# Substitutions in a nanobody against ribosomal protein bL21

The target is large ribosomal subunit protein bL21 from an unclassified Candidatus Saccharibacteria organism, and the binder is a 116-residue nanobody. All structures and binding effects here are predictions, not measurements, and may be mistaken.

Target sequence: MADKTTKKAVIATGGKQYLVSEGETLLVELLTPAKDASFEALMVIDGDNVTVGAPIVEGVKVTADITEQVVKADKITAIRYKAKKRVHKTKGHRQRHTQIKITKIS

Starting design: QVQLQESGGGLVQAGGSLRLSCVASGRTISTYPMVWFRQAPGKERKFVAAIVGAVGVSAESVKGRFTISRDNAKNTVHLQMNSLKPEDTAVYYCHSRIGYPYGNYWGKGTQVTVSS

Predicted complex (target, then binder):
């Protein structure tokens, strides 16, 4: 009997792609405020089997709870100095993300 | 126009290693899923490994032996194949979904032959 493996899917949001599994918590690009989110799957991976969408995998939805609408993460800070010979400023910016928990890959 | 070109195949004895490369041209691949498939004679094309961002996943049948990686500076995806077995003999294809809507691109394949 073959062992069951965790089903995975590739989703796209905010111009980025993510490989996700049911129950996984991850940070994605900031989403519109809501209680939950739903994504099309570009690819579904189940052990030795893969279904590749053309362009999406028909009949498959990836659903998630939005567990934290706005999460700020530290970002690489460009060097900032106000010395007489250096006018470039170390620039920090905070990327804002939404934390989601994948609830179902159907 | 996007083109994918595999290389690194060849004849190798069981227990040996090979490193396949897939060079993409026409578009940067750093943000797109990249996938390796293989097809043995008379059989269906089968999933081997995929990489999305920095995260790789291998088919269960090759887990622990094959590792997918990406070199974004060279617009290249690699498949490191260790502890090769005769059942790994196949044509290995690189596949990518690139663009919006995500297109389906395939290389011509590279032959891997593992002898006893």
């Amino acid at each position: 009997m073959a062992d069951k493996t965790t089903k995975k899917a590739v989703i796209a949001t905010g111009g980025k792609q993510y490989l996700v599994s049911e129950g996984e918590t991850l940070l994605v690009e900031l989403l519109t405020p809501a209680k939950d989110a739903s994504f099309e799957a570009l690819m579904v991976i189940d052990g030795d089997n893969v279904t590749v969408g053309a362009p999406i995998v028909e009949g498959v939805k990836v659903t998630a709870d939005i567990t934290e609408q706005v999460v700020k993460a530290d970002k690489i800070t460009a060097i900032r100095y106000k010395a007489k010979k250096r006018v470039h400023k170390t620039k920090g910016h905070r990327q804002r993300h939404t934390q989601i928990k994948i609830t179902k890959i159907s | 126009q996007v083109q994918l070109q595999e290389s690194g195949g060849g004849l190798v004895q069981a227990g040996g290693s090979l490193r396949l490369s897939c060079v993409a041209s026409g578009r940067t691949i750093s943000t797109y899923p990249m996938v390796w498939f293989r097809q043995a004679p008379g059989k269906e094309r089968k999933f081997v490994a995929a990489i999305v961002g920095a995260v790789g996943v291998s088919a269960e049948s090759v887990k622990g032996r094959f590792t997918i990686s990406r070199d974004n500076a060279k617009n290249t995806v690699h498949l490191q194949m260790n502890s090769l077995k005769p059942e790994d003999t196949a044509v290995y294809y690189c596949h990518s979904r690139i663009g919006y809507p995500y297109g389906n691109y395939w290389g011509k394949g590279t032959q891997v032959t593992v002898s006893s």

Numbering is sequential along each chain rather than by an antibody scheme, and residues belong to the binder unless assigned to the target.

The starting design lies across several target strands and nearby loops. In CDR1, P33 touches target Q17 and V35 touches target M43. In CDR2, V52, V55 and V57 gather around target L19. Framework F37 and F47 cover target V50, while E60 and S61 hydrogen-bond to target D48. From CDR3, R97 hydrogen-bonds to the backbone of target G53. This design is the first running best.

## Trial 1

The V52->Q/Y102->L variant shows reduced predicted binding to the target. V52 rests against target V10, Q17, Y18 and L19, while Y102 in CDR3 only grazes target P55. A polar glutamine may suit that largely nonpolar patch poorly, but the variant cannot be placed reliably enough to check. Neither substitution is kept.

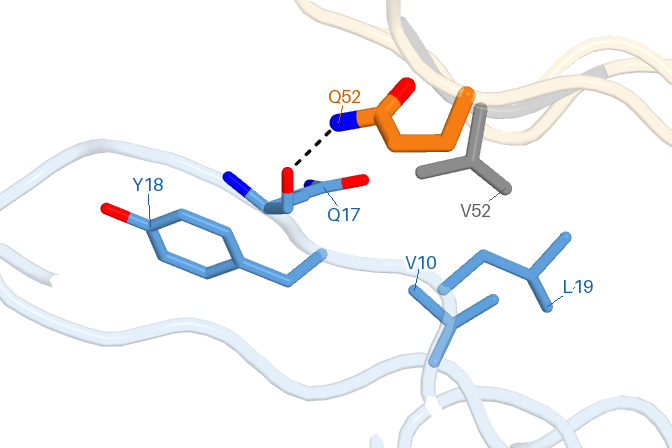
V52->Q beside target V10, Q17, Y18 and L19, with the old side chain gray, the new one orange and target residues blue. Each close-up shows one of several predicted models, with close polar atoms joined by dashes; the text counts only contacts that most of the models share.

## Trial 2

When P33->A/V57->S is introduced, predicted binding improves. Unlike proline, alanine has a backbone NH to donate, and A33 makes a backbone hydrogen bond to target Q17 while touching target V10. T31 now pairs backbone to backbone with that glutamine, and Y32 leans on it. S57 keeps target K8 but loses L19. Closer CDR1 pairing plausibly outweighs that loss, and both substitutions enter the running best.

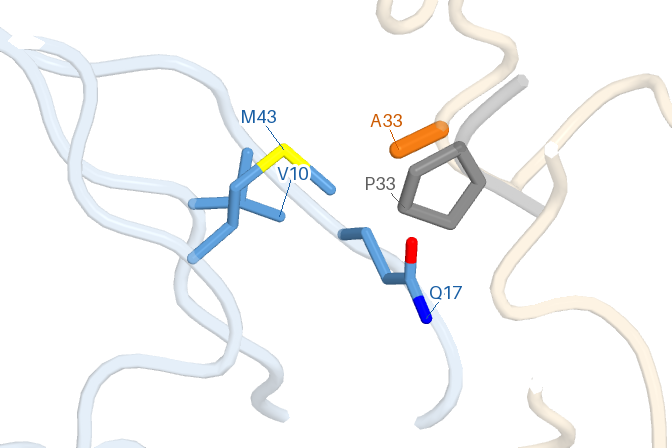
P33->A with target V10, Q17 and M43.

## Trial 3

If T31->S/G56->T/H95->Y goes ahead, the running best is predicted to be outperformed. H95 in CDR3 only brushes target M43 and V52, whereas the larger tyrosine ring settles against both. S31 preserves the contacts with target K16 and Q17, and T56, like the glycine, hardly reaches target L19. Better nonpolar packing is a likely explanation, although A59 and S61 lose contacts with target D48. All three are carried forward.

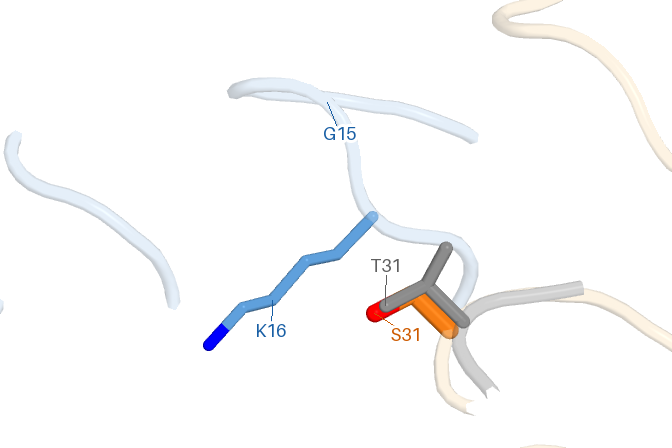
T31->S with target G15 and K16.

## Trial 4

Per the model, V35->M/V55->F probably impairs recognition of the target severely. M35 meets target M43 as the valine did, but F55 slips to the margin of target L19, and F37 loses target V50. The larger side chains may fit poorly where compact valines sufficed. The running best stands.

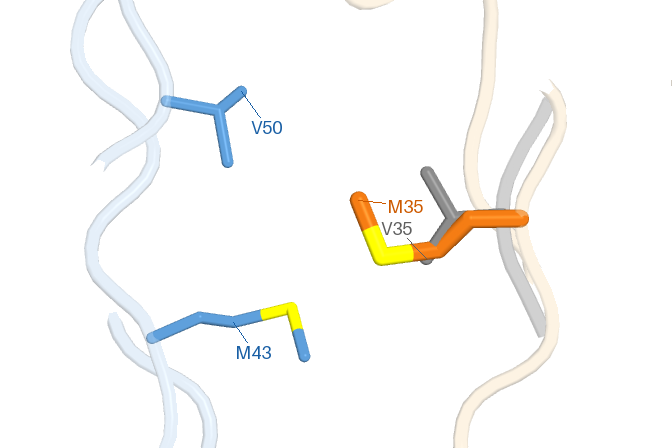
V35->M with target M43 and V50.

## Trial 5

Put simply, S57->V/N104->S is expected to make this binder stick more tightly. Serine touched only target K8, while the restored valine also reaches target L19 and I45, a natural fit for a branched hydrophobic side chain. R97 adds packing against target L42. Position 104 has no stable contact either way, so valine is the likelier contributor. Both join the running best.

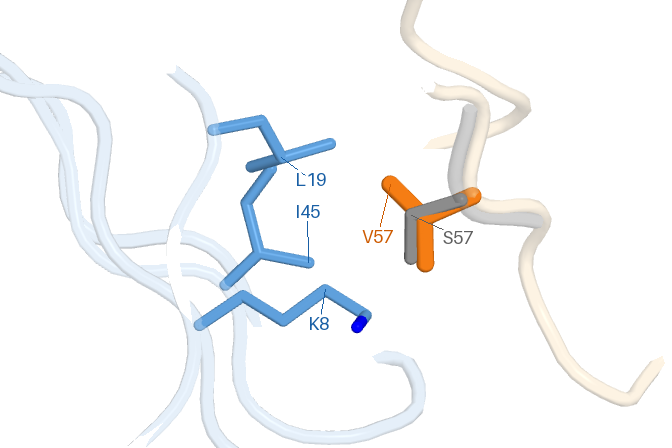
S57->V with target K8, L19 and I45.

## Trial 6

The R97->E/Y102->L variant shows greatly reduced predicted binding. In the running best, R97 makes a backbone hydrogen bond to target Q17 and also bonds to the backbone of target L42 and P55, where Y102 packs. A glutamate side chain cannot donate to backbone carbonyls, and E97 merely skims target G53 and A54. L102 loses steady contact, the binder shifts, and the pair is dropped.

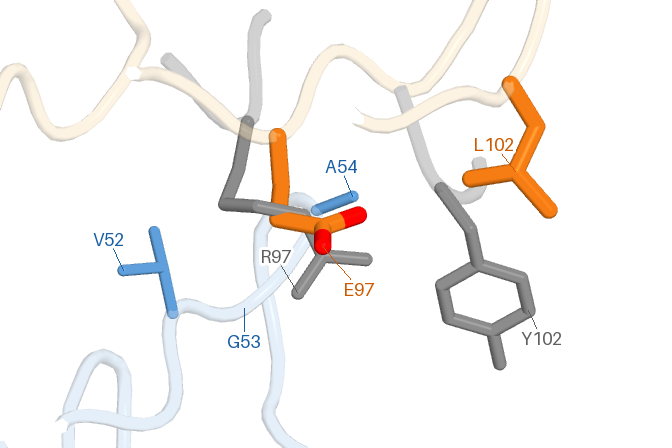
R97->E/Y102->L near target V52, G53 and A54, with the old binder laid onto the new pose.

## Trial 7

When Y32->E/R97->E is introduced, predicted binding declines. E32 gives up target Q17, and E97 trades the arginine's hydrogen bonds for contact with target V52. The binder moves, detaching S31 from target K16 and Q17. A new salt bridge from framework K46 to target D48 apparently cannot compensate, and the running best stays.

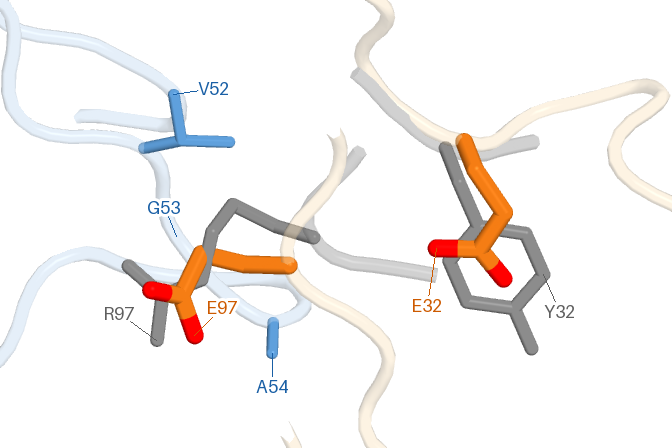
R97->E/Y32->E near target V52, G53 and A54, with the old binder superposed on the new pose.

## Trial 8

If A33->W/Y102->I goes ahead, the running best is expected to remain by far the better binder. W33 spreads over target V10, Q17, L42 and M43, but S31 and Y32 both lose target Q17. I102 leaves target L42 and P55 for that glutamine. The bulky indole may pry CDR1 away, so touching more residues need not help. Neither is kept.

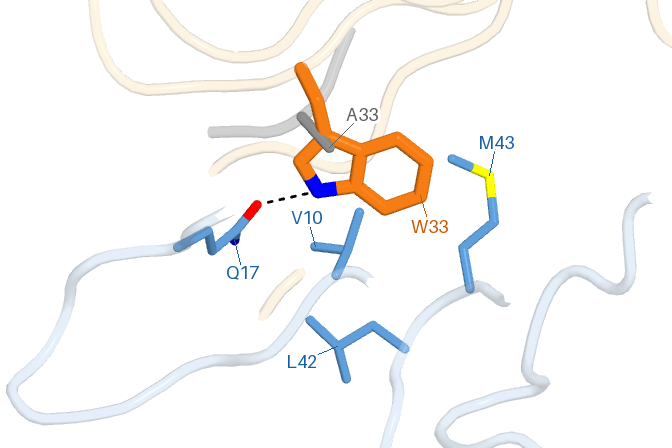
A33->W with target V10, Q17, L42 and M43.

## Trial 9

Per the model, V55->I/Y95->W/G99->N probably does serious harm to recognition. I55 retains target L19 and W95 retains target M43 and V52, while N99 loses the glycine's faint touch on target Q17. Elsewhere, F37 leaves target V50 and R97 loses its hydrogen bond to target L42. The larger ring may unsettle its neighbours, though its effect is not isolated. The set is discarded.

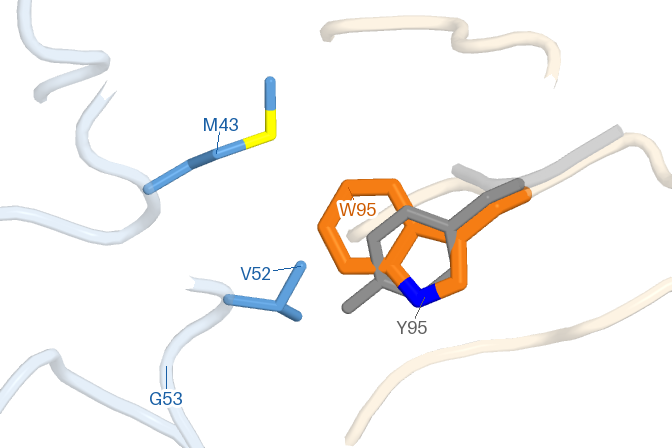
Y95->W with target M43, V52 and G53.

## Trial 10

Put simply, Y32->L/T56->G/Y95->F is predicted to make this binder stick much less tightly. L32 scarcely reaches target Q17, G56 has no steady contact, and F95 holds target V52 but loses M43. V55 also parts from target L19, and R97 from target L42. Thinner packing at several sites could explain the result, and the running best is retained.

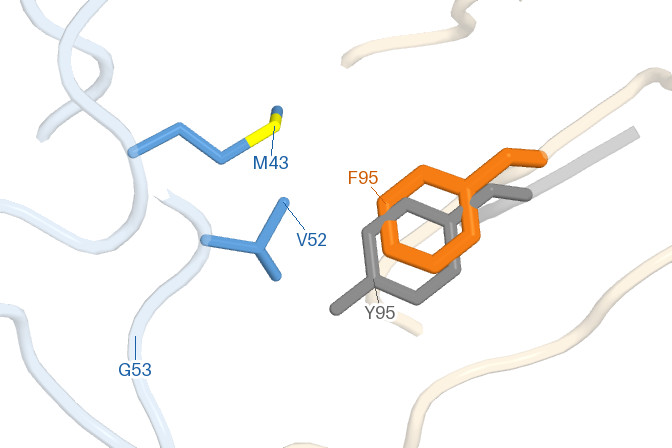
Y95->F with target M43, V52 and G53.

## Trial 11

The S31->V/A50->V/Y102->P variant shows roughly unchanged predicted binding. V31 keeps target K16 and the bond to target Q17, as suits a backbone interaction. V50 in CDR2 remains marginal near target I45, which V57 loses. P102 keeps target L42 but not P55, where R97 now packs instead. With no clear gain, the running best stays.

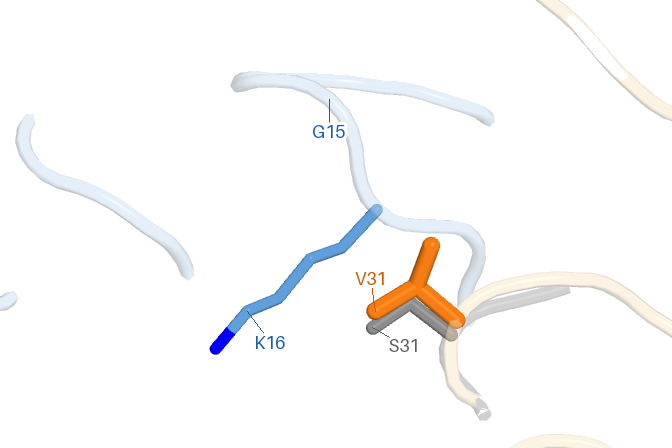
S31->V with target G15 and K16.

## Trial 12

When Y32->S/V52->D is introduced, predicted binding falls sharply. The small S32 largely loses the ring's contact with target Q17. D52 gains hydrogen bonds to the backbone of target Y18 and L19, but these may not repay the cost of stripping water from a carboxylate beside nonpolar side chains. Both are left out.

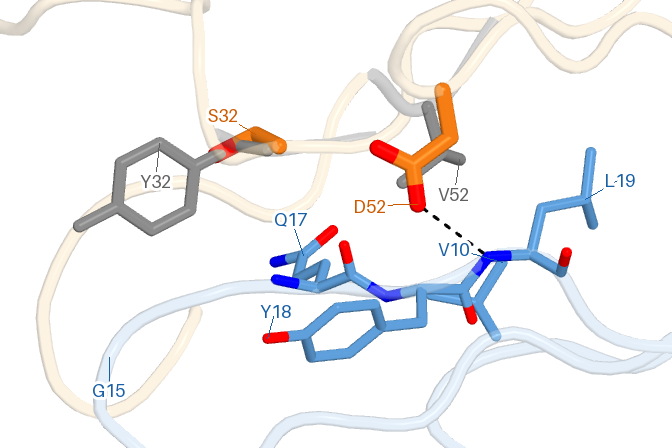
V52->D/Y32->S with target V10, G15, Q17, Y18 and L19.

## Trial 13

If V57->F/Y95->T goes ahead, the running best is predicted to stay far ahead. F57 meets the same target K8, L19 and I45, but T95 loses target M43 and V52. The binder shifts, taking F37 off target V50 and F47 off target I45, and bringing E60 near the like-charged target D48. Added bulk at one site and a gap at the other may tilt the interface. Neither is adopted.

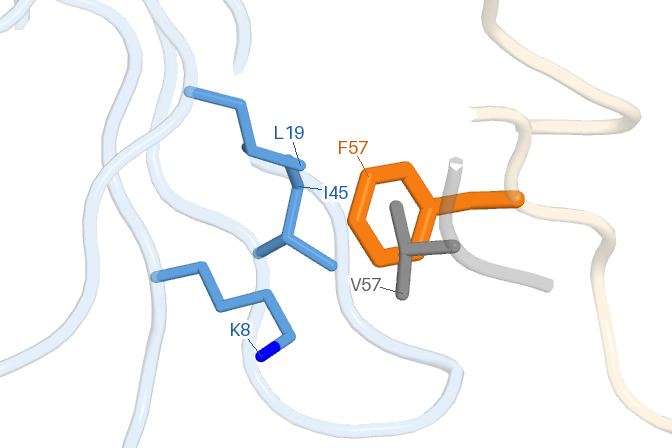
V57->F with target K8, L19 and I45.

## Trial 14

Per the model, V55->I/V57->A/A59->S probably impairs recognition. I55 adds target Q17 to its contact with L19, but A57 only grazes target L19 and I45, and S59 loses target D48. Alanine seems too short to fill the valine's place, echoing the sparser contacts of serine there. The running best is unchanged.

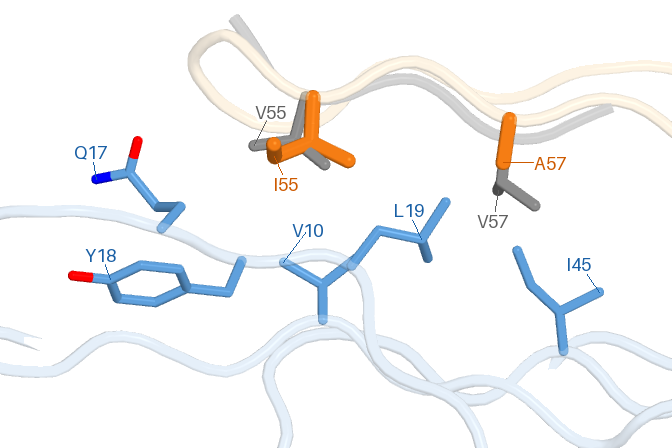
V57->A/V55->I with target V10, Q17, Y18, L19 and I45, the old binder laid onto the new pose.

## Trial 15

Put simply, A59->L/G99->Y is expected to loosen this binder's grip considerably. L59 makes less contact with target D48 than alanine did, and Y99 finds no steady partner. A33, F37 and Y95 lose target V10, V50 and M43 respectively. The added bulk may disturb the fit indirectly, and both substitutions are dropped.

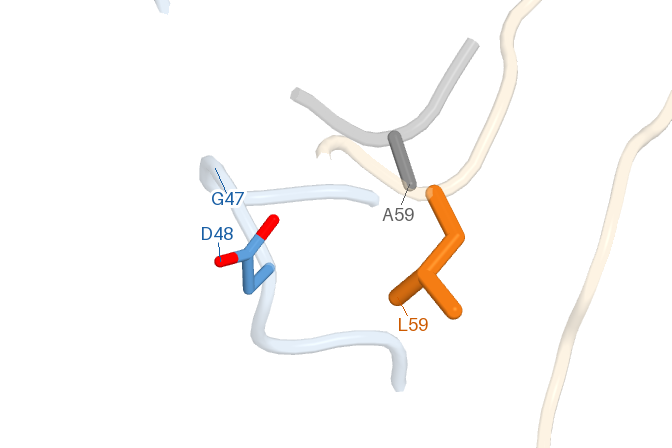
A59->L with target G47 and D48.

## Trial 16

The A50->W/R97->L variant shows much weaker predicted binding. W50 presses on target I45, which alanine barely reached. L97 keeps the backbone bond to target Q17 and lies against target L42 and P55, but its side chain cannot hydrogen-bond to them. The pose moves, and S31, A33 and F37 all lose packing. Either substitution could be responsible, and neither is kept.

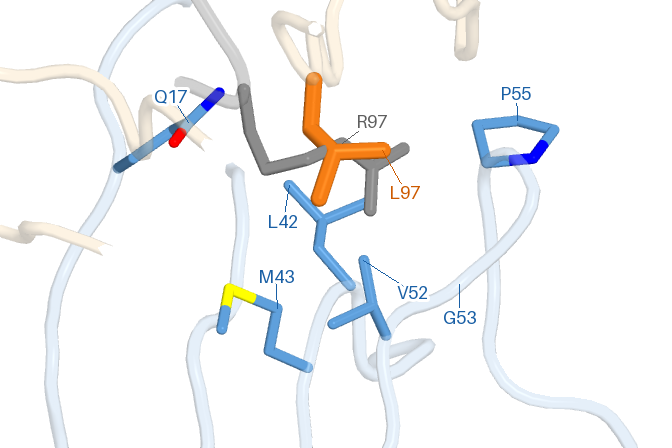
R97->L with target Q17, L42, M43, V52, G53 and P55.

## Trial 17

When V52->L/R97->L is introduced, predicted binding drops steeply. L52 keeps the valine's partners, target Q17, Y18 and L19, although V57 loses that leucine. L97 again holds target Q17 and L42 without the arginine's side-chain hydrogen bonds, which suggests that packing alone is a poor replacement. The running best holds.

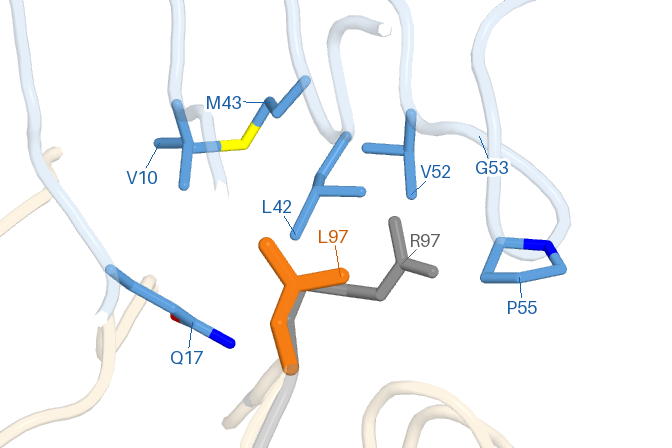
R97->L with target V10, Q17, L42, M43, V52, G53 and P55.

## Trial 18

If V35->T/R97->Y/Y102->F goes ahead, the running best is expected to remain the better binder. T35 still touches target M43. Y97 keeps the backbone bond to target Q17 and covers target L42 and P55, but without hydrogen-bonding to them, and F102 loses both. Those lost interactions plausibly explain the decline, and none of the three is retained.

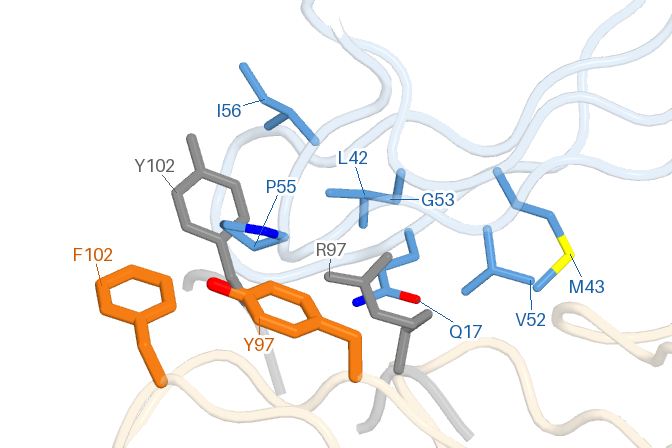
R97->Y/Y102->F with target Q17, L42, M43, V52, G53, P55 and I56.

## What this target wants from a binder

The overall best comes from trial 5 and carries T31->S/P33->A/G56->T/H95->Y/N104->S relative to the start. Its predicted binding is far better than the starting design's, with moderate confidence in the modelled interface.

Final design: QVQLQESGGGLVQAGGSLRLSCVASGRTISSYAMVWFRQAPGKERKFVAAIVGAVTVSAESVKGRFTISRDNAKNTVHLQMNSLKPEDTAVYYCYSRIGYPYGSYWGKGTQVTVSS

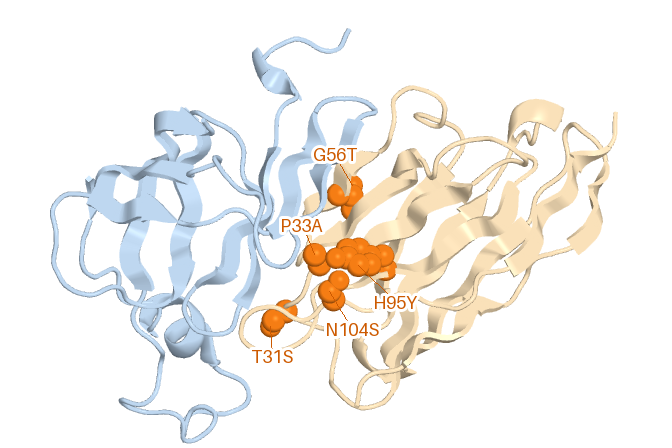
The whole final complex, with the target pale blue, the binder pale orange and side chains that differ from the start as orange spheres.

Because substitutions were always combined, preferences at single positions are inferences. The predictions favor a CDR1 that pairs its backbone with target Q17, using a small alanine at 33 and a tyrosine at 32. Position 31 appears tolerant, keeping its bond as threonine, serine or valine.

They also favor compact hydrophobic side chains: valines at 52, 55 and 57 around target L19, and V35 against target M43. Framework F37 and F47 cover target V50, while A59 and the E60 backbone meet target D48. In CDR3, tyrosine at 95 suits target M43 and V52, and arginine at 97 supplies hydrogen bonds to the backbone of target L42 and P55. Y102 packs beside it, although one variant with proline there holds level.

The predictions argue against polar or charged residues at 52, acidic residues at 32 or 97, and any replacement that forfeits the arginine's hydrogen bonds. Extra bulk at 33, 35, 55, 57 or 59 is also best avoided, since variants carrying it lose established contacts elsewhere.